Client: What is the target, and where does the binder sit?

Consultant: It is WspE, a sensor histidine kinase and response regulator from the Parcubacteria group, or possibly one domain of it. The binder, a nanobody, covers a helical face, the neighbouring loops and the C-terminal end. All structures and outcomes here are computed, and none has been tested experimentally.

Client: These are the sequences, each numbered sequentially along its chain.

Target: MNTKKGLVFFMEDDGVIRKKYTEFLEKNGFVVKESCNGKEGCCCLKAAQKSTVFPEVIIMDLIMPKMDAIDVLERIKKHEGCNKIPVIVMSESESREDRMQILSMGADEFLLKSELTPEILMDAIKKVTTSVVE

Starting nanobody: QVQLVETGGGLVQPGGSLRLSCTASGFKGWIGNMTWYRQAPGKQRELVAVIGARKHRDNYTDSVRGRFTISRDNTKNMVYLQMNSLKPEDTAVYYCNVKGPDSWGQGTQVTVSS

Structure prediction before any mutation:
């Protein structure tokens, strides 16, 4: 039987990192919609809103060209169709203040990019997609 | 319209404890992450603690880490802040907030003085 896991939105401006994790996720059965920046990511979210085909998880950089994670989170969390989608934010920064801010904006997980591996990303996805509080 | 009501504040001596409560009403469906902020006189409102909706992951600003504990009861749509080992610098109006609606309650005053 088909072992597909679902749709992932992945917003990452570094082409090397984006290709690496997109290929990993696809190898593990996900369908990945990748974006180079927050503005492209928001366009994909608007398209998902129209089609009512939403990702199981959104993964994005904290800092991106054109539109950063804070801006994207605000749009995600204001829309009834999108506000339940788990969000993982990746950051170059080890700042606890950034972690607190992103979590207060509604993100579900914060990962440090310098320590990121395919295994760490998969574990984070499992954590946020299998944990339903309500 | 979403409403947030904070209670549990009061006057307490240094070293004492208080437990703040926040009731969120007017929600239909998903209640995401919940946050406590505080605002001392003449200062900007600052983050204190956040608790996630999934697996109740909590995080704290450095000045309260180890002394404050945030928790939530999803069956009652409530969030709590247990405040131990209180210090005069913890004196502030405490506000809860739910990311999604951009509104604030009246807050609850916490005063720590000898």
């Amino acid at each position: 039987m088909n072992t597909k896991k679902g749709l992932v939105f992945f917003m990452e401006d570094d082409g090397v990192i984006r290709k690496k994790y997109t290929e990993f996720l696809e190898k593990n059965g996900f369908v990945v919609k990748e974006s180079c920046n927050g503005k492209e990511g928001c366009c994909c979210l608007k398209a998902a809103q129209k089609s009512t085909v939403f990702p199981e998880v959104i993964i994005m950089d904290l800092i991106m060209p054109k539109m950063d994670a804070i801006d994207v989170l605000e749009r995600i969390k204001k829309h009834e169709g999108c506000n339940k989608i788990p969000v993982i934010v990746m950051s170059e920064s080890e700042s606890r203040e950034d972690r607190m801010q992103i979590l207060s904006m509604g993100a579900d997980e914060f990962l440090l990019k310098s320590e990121l591996t395919p295994e760490i990303l998969m574990d984070a996805i499992k954590k946020v997609t299998t944990s339903v509080v309500e | 319209q979403v409403q947030l009501v904070e209670t549990g504040g009061g006057l307490v001596q240094p070293g004492g404890s208080l437990r703040l409560s926040c009731t969120a009403s007017g929600f239909k469906g998903w209640i995401g992450n919940m946050t406590w902020y505080r605002q001392a006189p003449g200062k900007q409102r600052e983050l204190v603690a956040v608790i996630g909706a999934r697996k109740h992951r909590d995080n704290y600003t450095d000045s309260v880490r180890g002394r404050f504990t945030i928790s939530r009861d999803n069956t009652k749509n409530m969030v709590y802040l247990q405040m131990n080992s209180l210090k005069p610098e913890d004196t502030a109006v405490y506000y809860c907030n739910v990311k999604g609606p951009d509104s604030w309650g009246q807050g609850t005053q916490v005063t720590v003085s000898s």

What does R57S in CDR2 do?

Consultant: Predicted affinity increases. The binder's Arg57 forms a salt bridge with target Glu109 but also lies near the positive Lys127. Serine makes no lasting contact, so relief from that repulsion may outweigh the lost bridge and two contacts that disappear elsewhere. This variant becomes the running best.

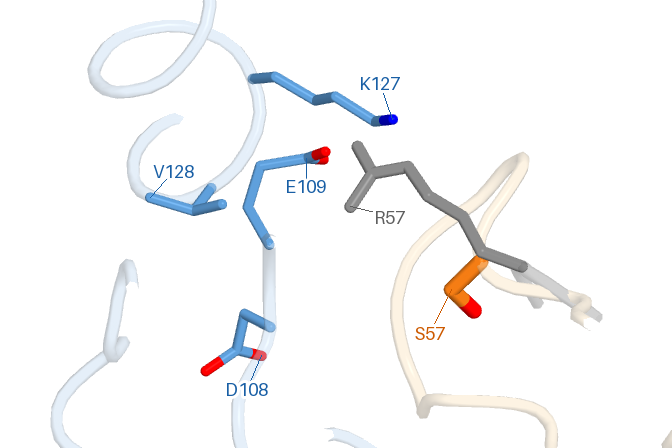
R57S near target Glu109 and Lys127, with the old side chain gray, the new one orange and target residues blue. Each close-up shows one of several predicted models, with close polar atoms joined by dashes; the text goes by what most predictions agree on, which may be fewer bonds.

Client: And N59Q, also in CDR2?

Consultant: It comes out behind in the prediction, so Asn59 stays. Both amides rest against target Leu103, and the contacts do not explain the difference.

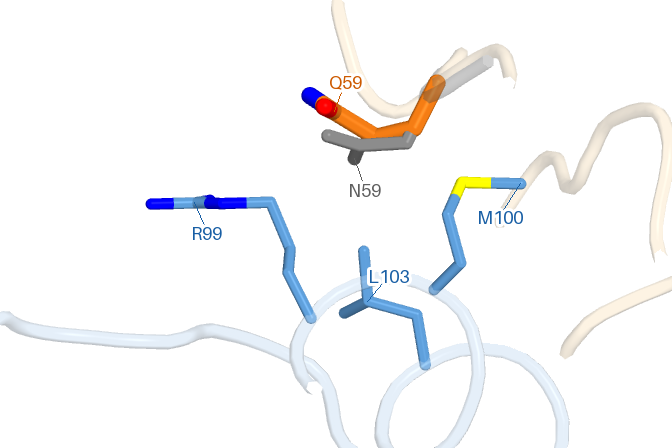
N59Q with target Arg99, Met100 and Leu103.

Client: What about K55T+G100N, in CDR2 and CDR3?

Consultant: The pair comes out ahead in the prediction and is carried forward. Neither old residue touches the target consistently in the running best. Now the binder's Thr55 packs against target Lys127, and its Asn100 hydrogen-bonds to target Asn83. The binder's Arg54 also gains hydrogen bonds to Lys84 and Ser131. Removing a positive charge near Lys127 and adding a polar partner for Asn83 could both help, but the credit cannot be divided.

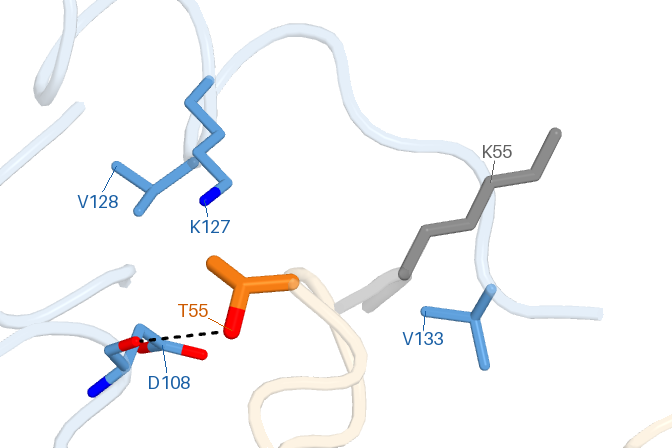
K55T with target Asp108, Lys127, Val128 and Val133.

Client: How does N33D in CDR1 fare?

Consultant: Predicted affinity decreases sharply, and no reliable binding pose emerges. The binder's Asn33, which is retained, hydrogen-bonds to the backbone of target Leu103 and Ala107 and lies against Gly106. Aspartate has nearly the same shape but lacks the amide's hydrogen-bond donor, which is probably what this stretch of backbone needs.

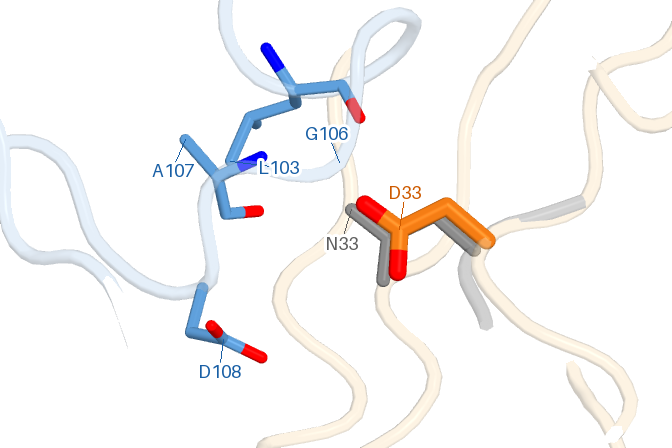
N33D with target Leu103, Gly106, Ala107 and Asp108.

Client: What happens with A53R+K99N, in CDR2 and CDR3?

Consultant: This variant falls behind in the prediction and is dropped. The binder's Ala53 only grazes target Val133, whereas arginine reaches Val132 and forms a salt bridge with Asp108. However, replacing the binder's Lys99 removes its packing on Met105, and its Arg54 loses contacts with Lys84 and Asp108. Either the lost packing or competition between the arginines could be responsible.

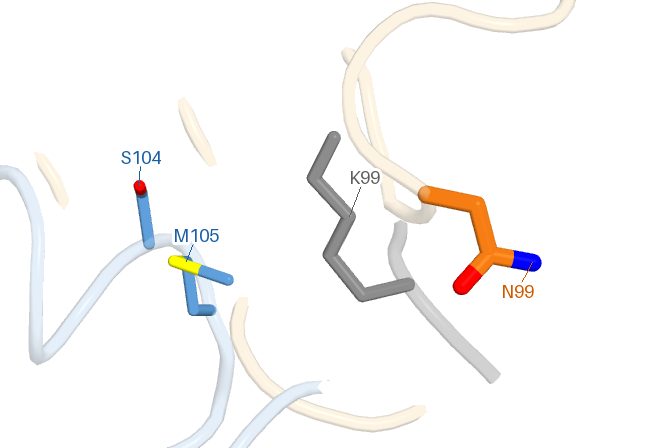
K99N with target Ser104 and Met105.

Client: And R54L in CDR2?

Consultant: There is a large decrease in predicted affinity, with no dependable pose, so arginine stays. The binder's Arg54 forms a salt bridge with target Asp108, hydrogen-bonds to the Lys84 backbone and packs against Pro86 and Val128, while its own backbone bonds to Ser131. Leucine is greasy enough to pack, but presumably cannot replace the charge, reach and hydrogen bonding.

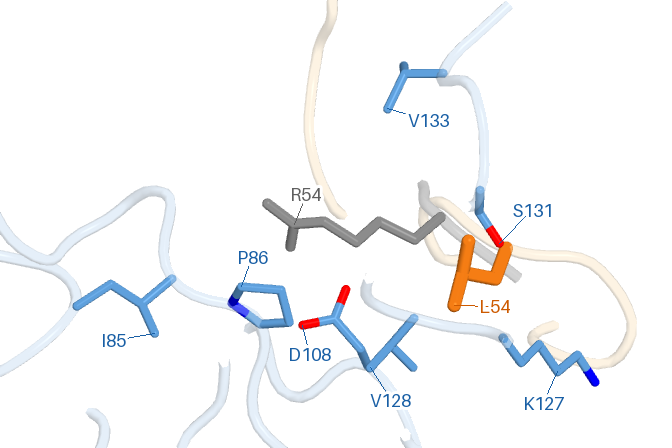
R54L, laid onto the earlier design's pose, with target Pro86, Asp108, Val128 and Ser131.

Client: What does T35S in CDR1 change?

Consultant: Predicted affinity is about the same, and Thr35 is kept. Either residue only brushes target Ser104, so the methyl group seems to contribute little.

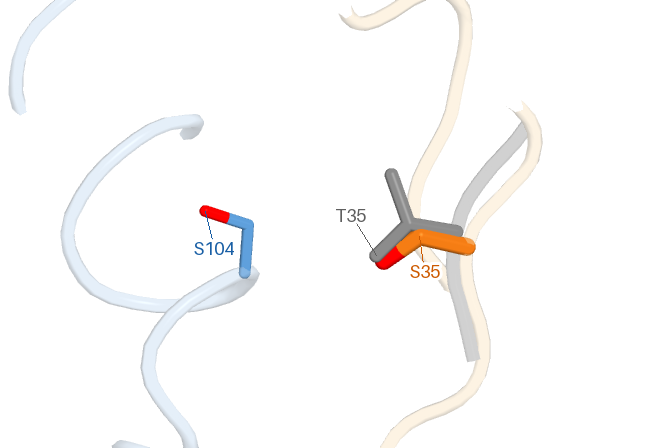
T35S beside target Ser104.

Client: How about G52T in CDR2?

Consultant: Predicted affinity increases, making this the running best. The binder's Gly52 has no stable contact, while threonine packs against target Leu103. A small branched side chain probably fills spare room beside that hydrophobic residue.

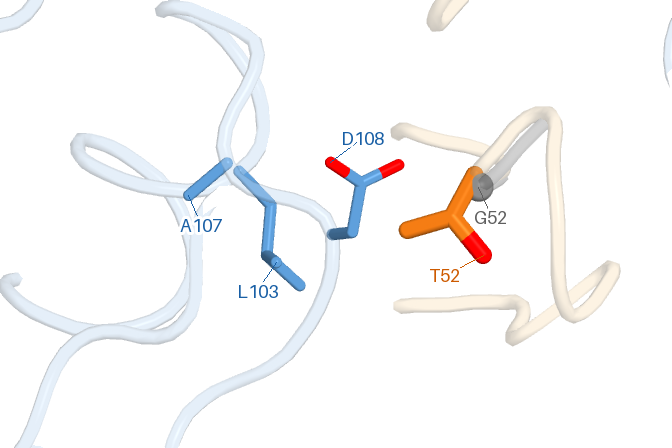
G52T with target Leu103, Ala107 and Asp108.

Client: And N33G+T52D?

Consultant: That comes out far behind in the prediction and is discarded. Glycine at binder position 33 loses both hydrogen bonds to the target backbone. Aspartate at 52 gives up the Leu103 packing and puts a negative charge against target Asp108. Both look harmful, though their shares are unknown, and new contacts elsewhere do not compensate.

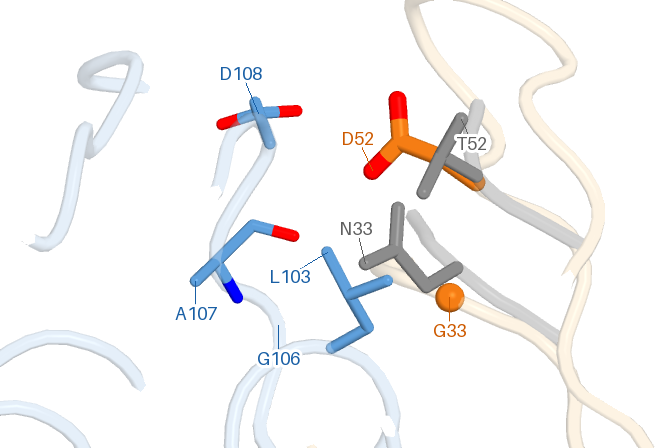
N33G+T52D with target Leu103, Gly106, Ala107 and Asp108.

Client: What about G29L+R54F, in CDR1 and CDR2?

Consultant: Predicted affinity decreases steeply, so the running best stands. The binder's Gly29 scarcely meets target Glu134, and leucine finds no steady partner. Phe54 packs on target Lys127 in place of arginine's whole network, and the binder's Trp30, Asn33 and Thr55 each lose a contact. Given R54L, losing arginine is the likely cause, although this pair does not isolate it.

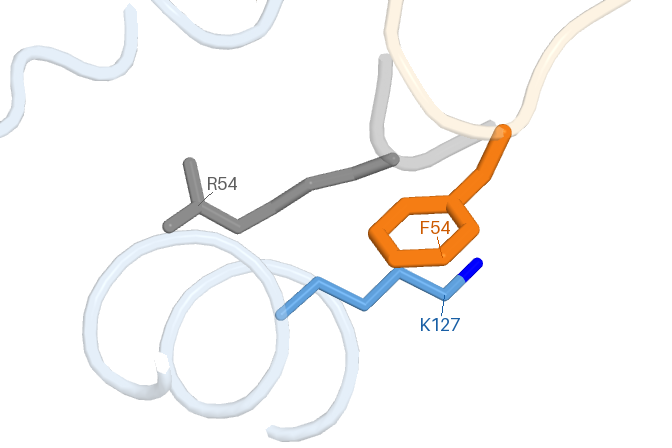
R54F near target Lys127, with the old binder laid onto the new pose.

Client: How does V50L+N100Q, in CDR2 and CDR3, compare?

Consultant: It comes out roughly level in the prediction and is not adopted. Like valine, the binder's Leu50 packs on target Met100 and Leu103, and it adds Ser104. Gln100 reaches target Lys77 and bonds to the backbone of Asn83, a residue that Asn100 packs against. The binder's Asn33 and Asn59 each lose a packing contact, so gains and losses may cancel.

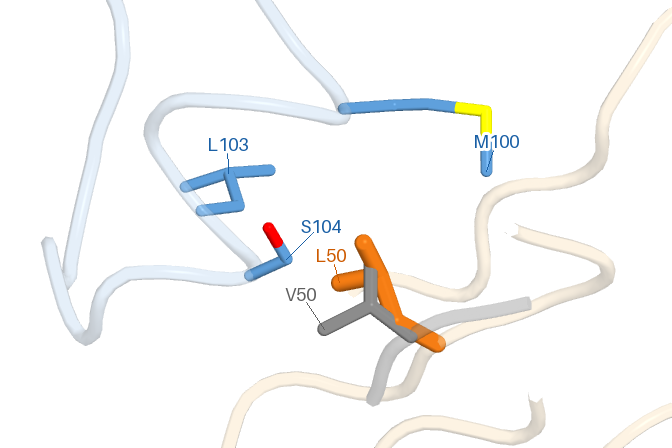
V50L with target Met100, Leu103 and Ser104.

Client: And R54Y+N59L?

Consultant: The prediction puts it far behind, and it is set aside. The binder's Tyr54 leaves the Asp108 site for target Glu109, Asp123, Ala124 and Lys127, hydrogen-bonding to Asp123. Its Leu59 meets Arg96, Arg99 and Met100 instead of Leu103. This suggests the binder shifts without its arginine, though N59L may contribute.

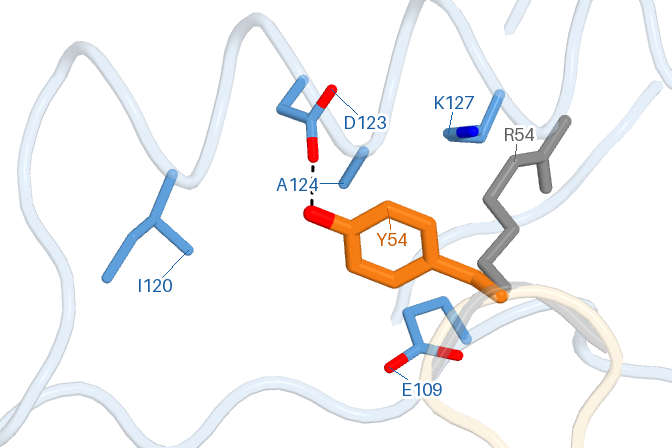
R54Y near target Glu109, Asp123, Ala124 and Lys127, with the old binder laid onto the new pose.

Client: What does T55W do?

Consultant: Predicted affinity decreases, so Thr55 remains. Tryptophan still packs on target Lys127 and adds a hydrogen bond to its backbone, but the binder's Arg54 loses its backbone bond to Ser131. The bulky ring may disturb its neighbour.

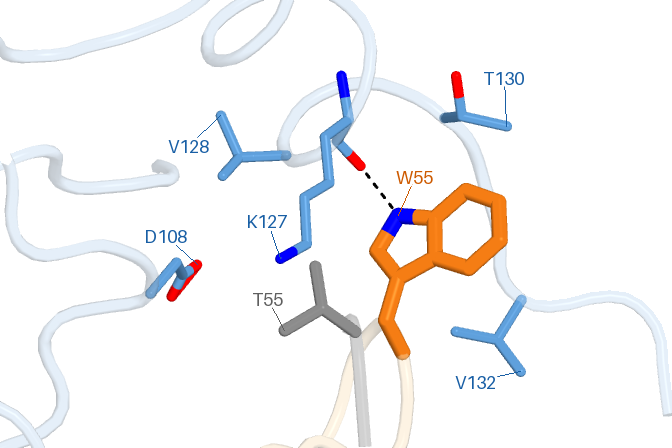
T55W with target Asp108, Lys127 and Val128.

Client: What about A53R alone?

Consultant: Predicted affinity is essentially unchanged, and Ala53 stays. Arginine trades a faint contact with target Val133 for a salt bridge to the terminal Glu134, perhaps too exposed to matter. That casts suspicion on K99N in the earlier pair, although both the background and the arginine's partner differ here.

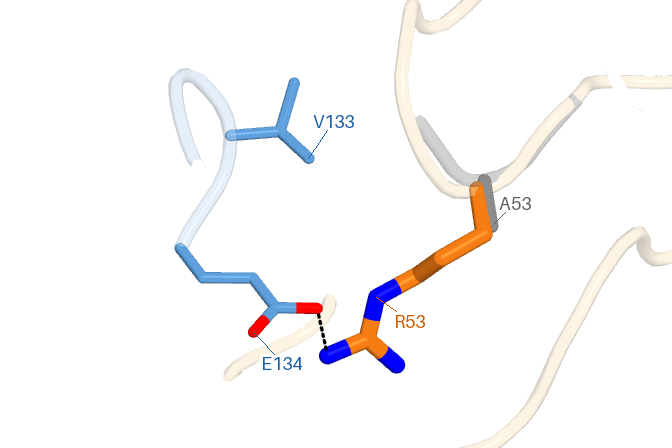
A53R with target Val133 and Glu134.

Client: And W30Y+N59F, in CDR1 and CDR2?

Consultant: The pair finishes about even in the prediction and is not kept. The binder's Tyr30 preserves tryptophan's packing on target Lys84 and Val133, adding a backbone hydrogen bond with Glu134. Its Phe59 extends from Leu103 to Arg99 and Met100, but its Val50 loses Met100. The broader contact brings no net gain.

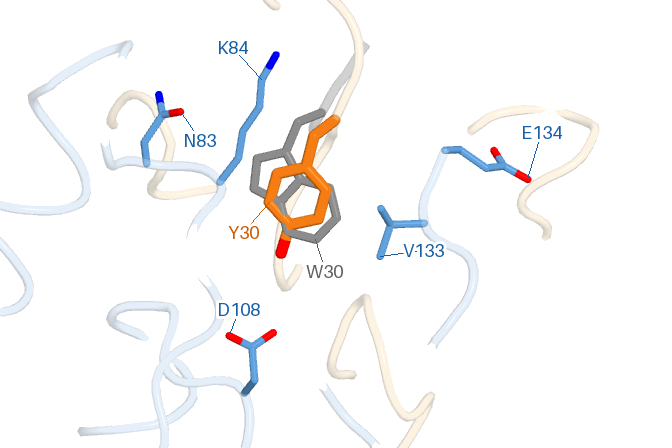
W30Y with target Lys84, Val133 and Glu134.

Client: Which design is best overall?

Consultant: The one carrying G52T+K55T+R57S+G100N. It comes out far ahead of the start in the prediction, with a confidently modelled interface.

Final nanobody: QVQLVETGGGLVQPGGSLRLSCTASGFKGWIGNMTWYRQAPGKQRELVAVITARTHSDNYTDSVRGRFTISRDNTKNMVYLQMNSLKPEDTAVYYCNVKNPDSWGQGTQVTVSS

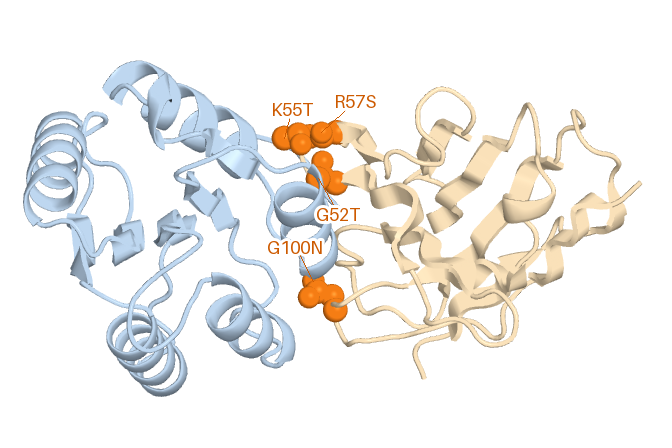
The whole final complex, with the target pale blue, the binder pale orange and side chains that differ from the start as orange spheres.

Client: So what does this target want from a binder?

Consultant: The predictions favor two anchors on the binder: Arg54, pairing with target Asp108 and bonding to nearby backbone, and Asn33, bonding to the backbone of Leu103 and Ala107. Every variant replacing either falls far behind.

Around them, they favor compact packing on the target's Met100 and Leu103 patch, supplied by the binder's Leu47, Val50, Thr52 and Asn59. Small uncharged residues suit binder positions 55 and 57 near target Lys127. An aromatic at 30 covers Lys84 and Val133, an amide at 100 meets Asn83, and Lys99 is probably worth keeping against Met105. The framework's Asp62 pairs with target Arg96, though no variant tests it.

The predictions argue against acidic residues at binder positions 33 and probably 52, hydrophobic or aromatic replacements at 54, tryptophan at 55 and glutamine at 59. An extra salt bridge or hydrogen bond does not by itself raise predicted affinity, particularly when Arg54's contacts suffer.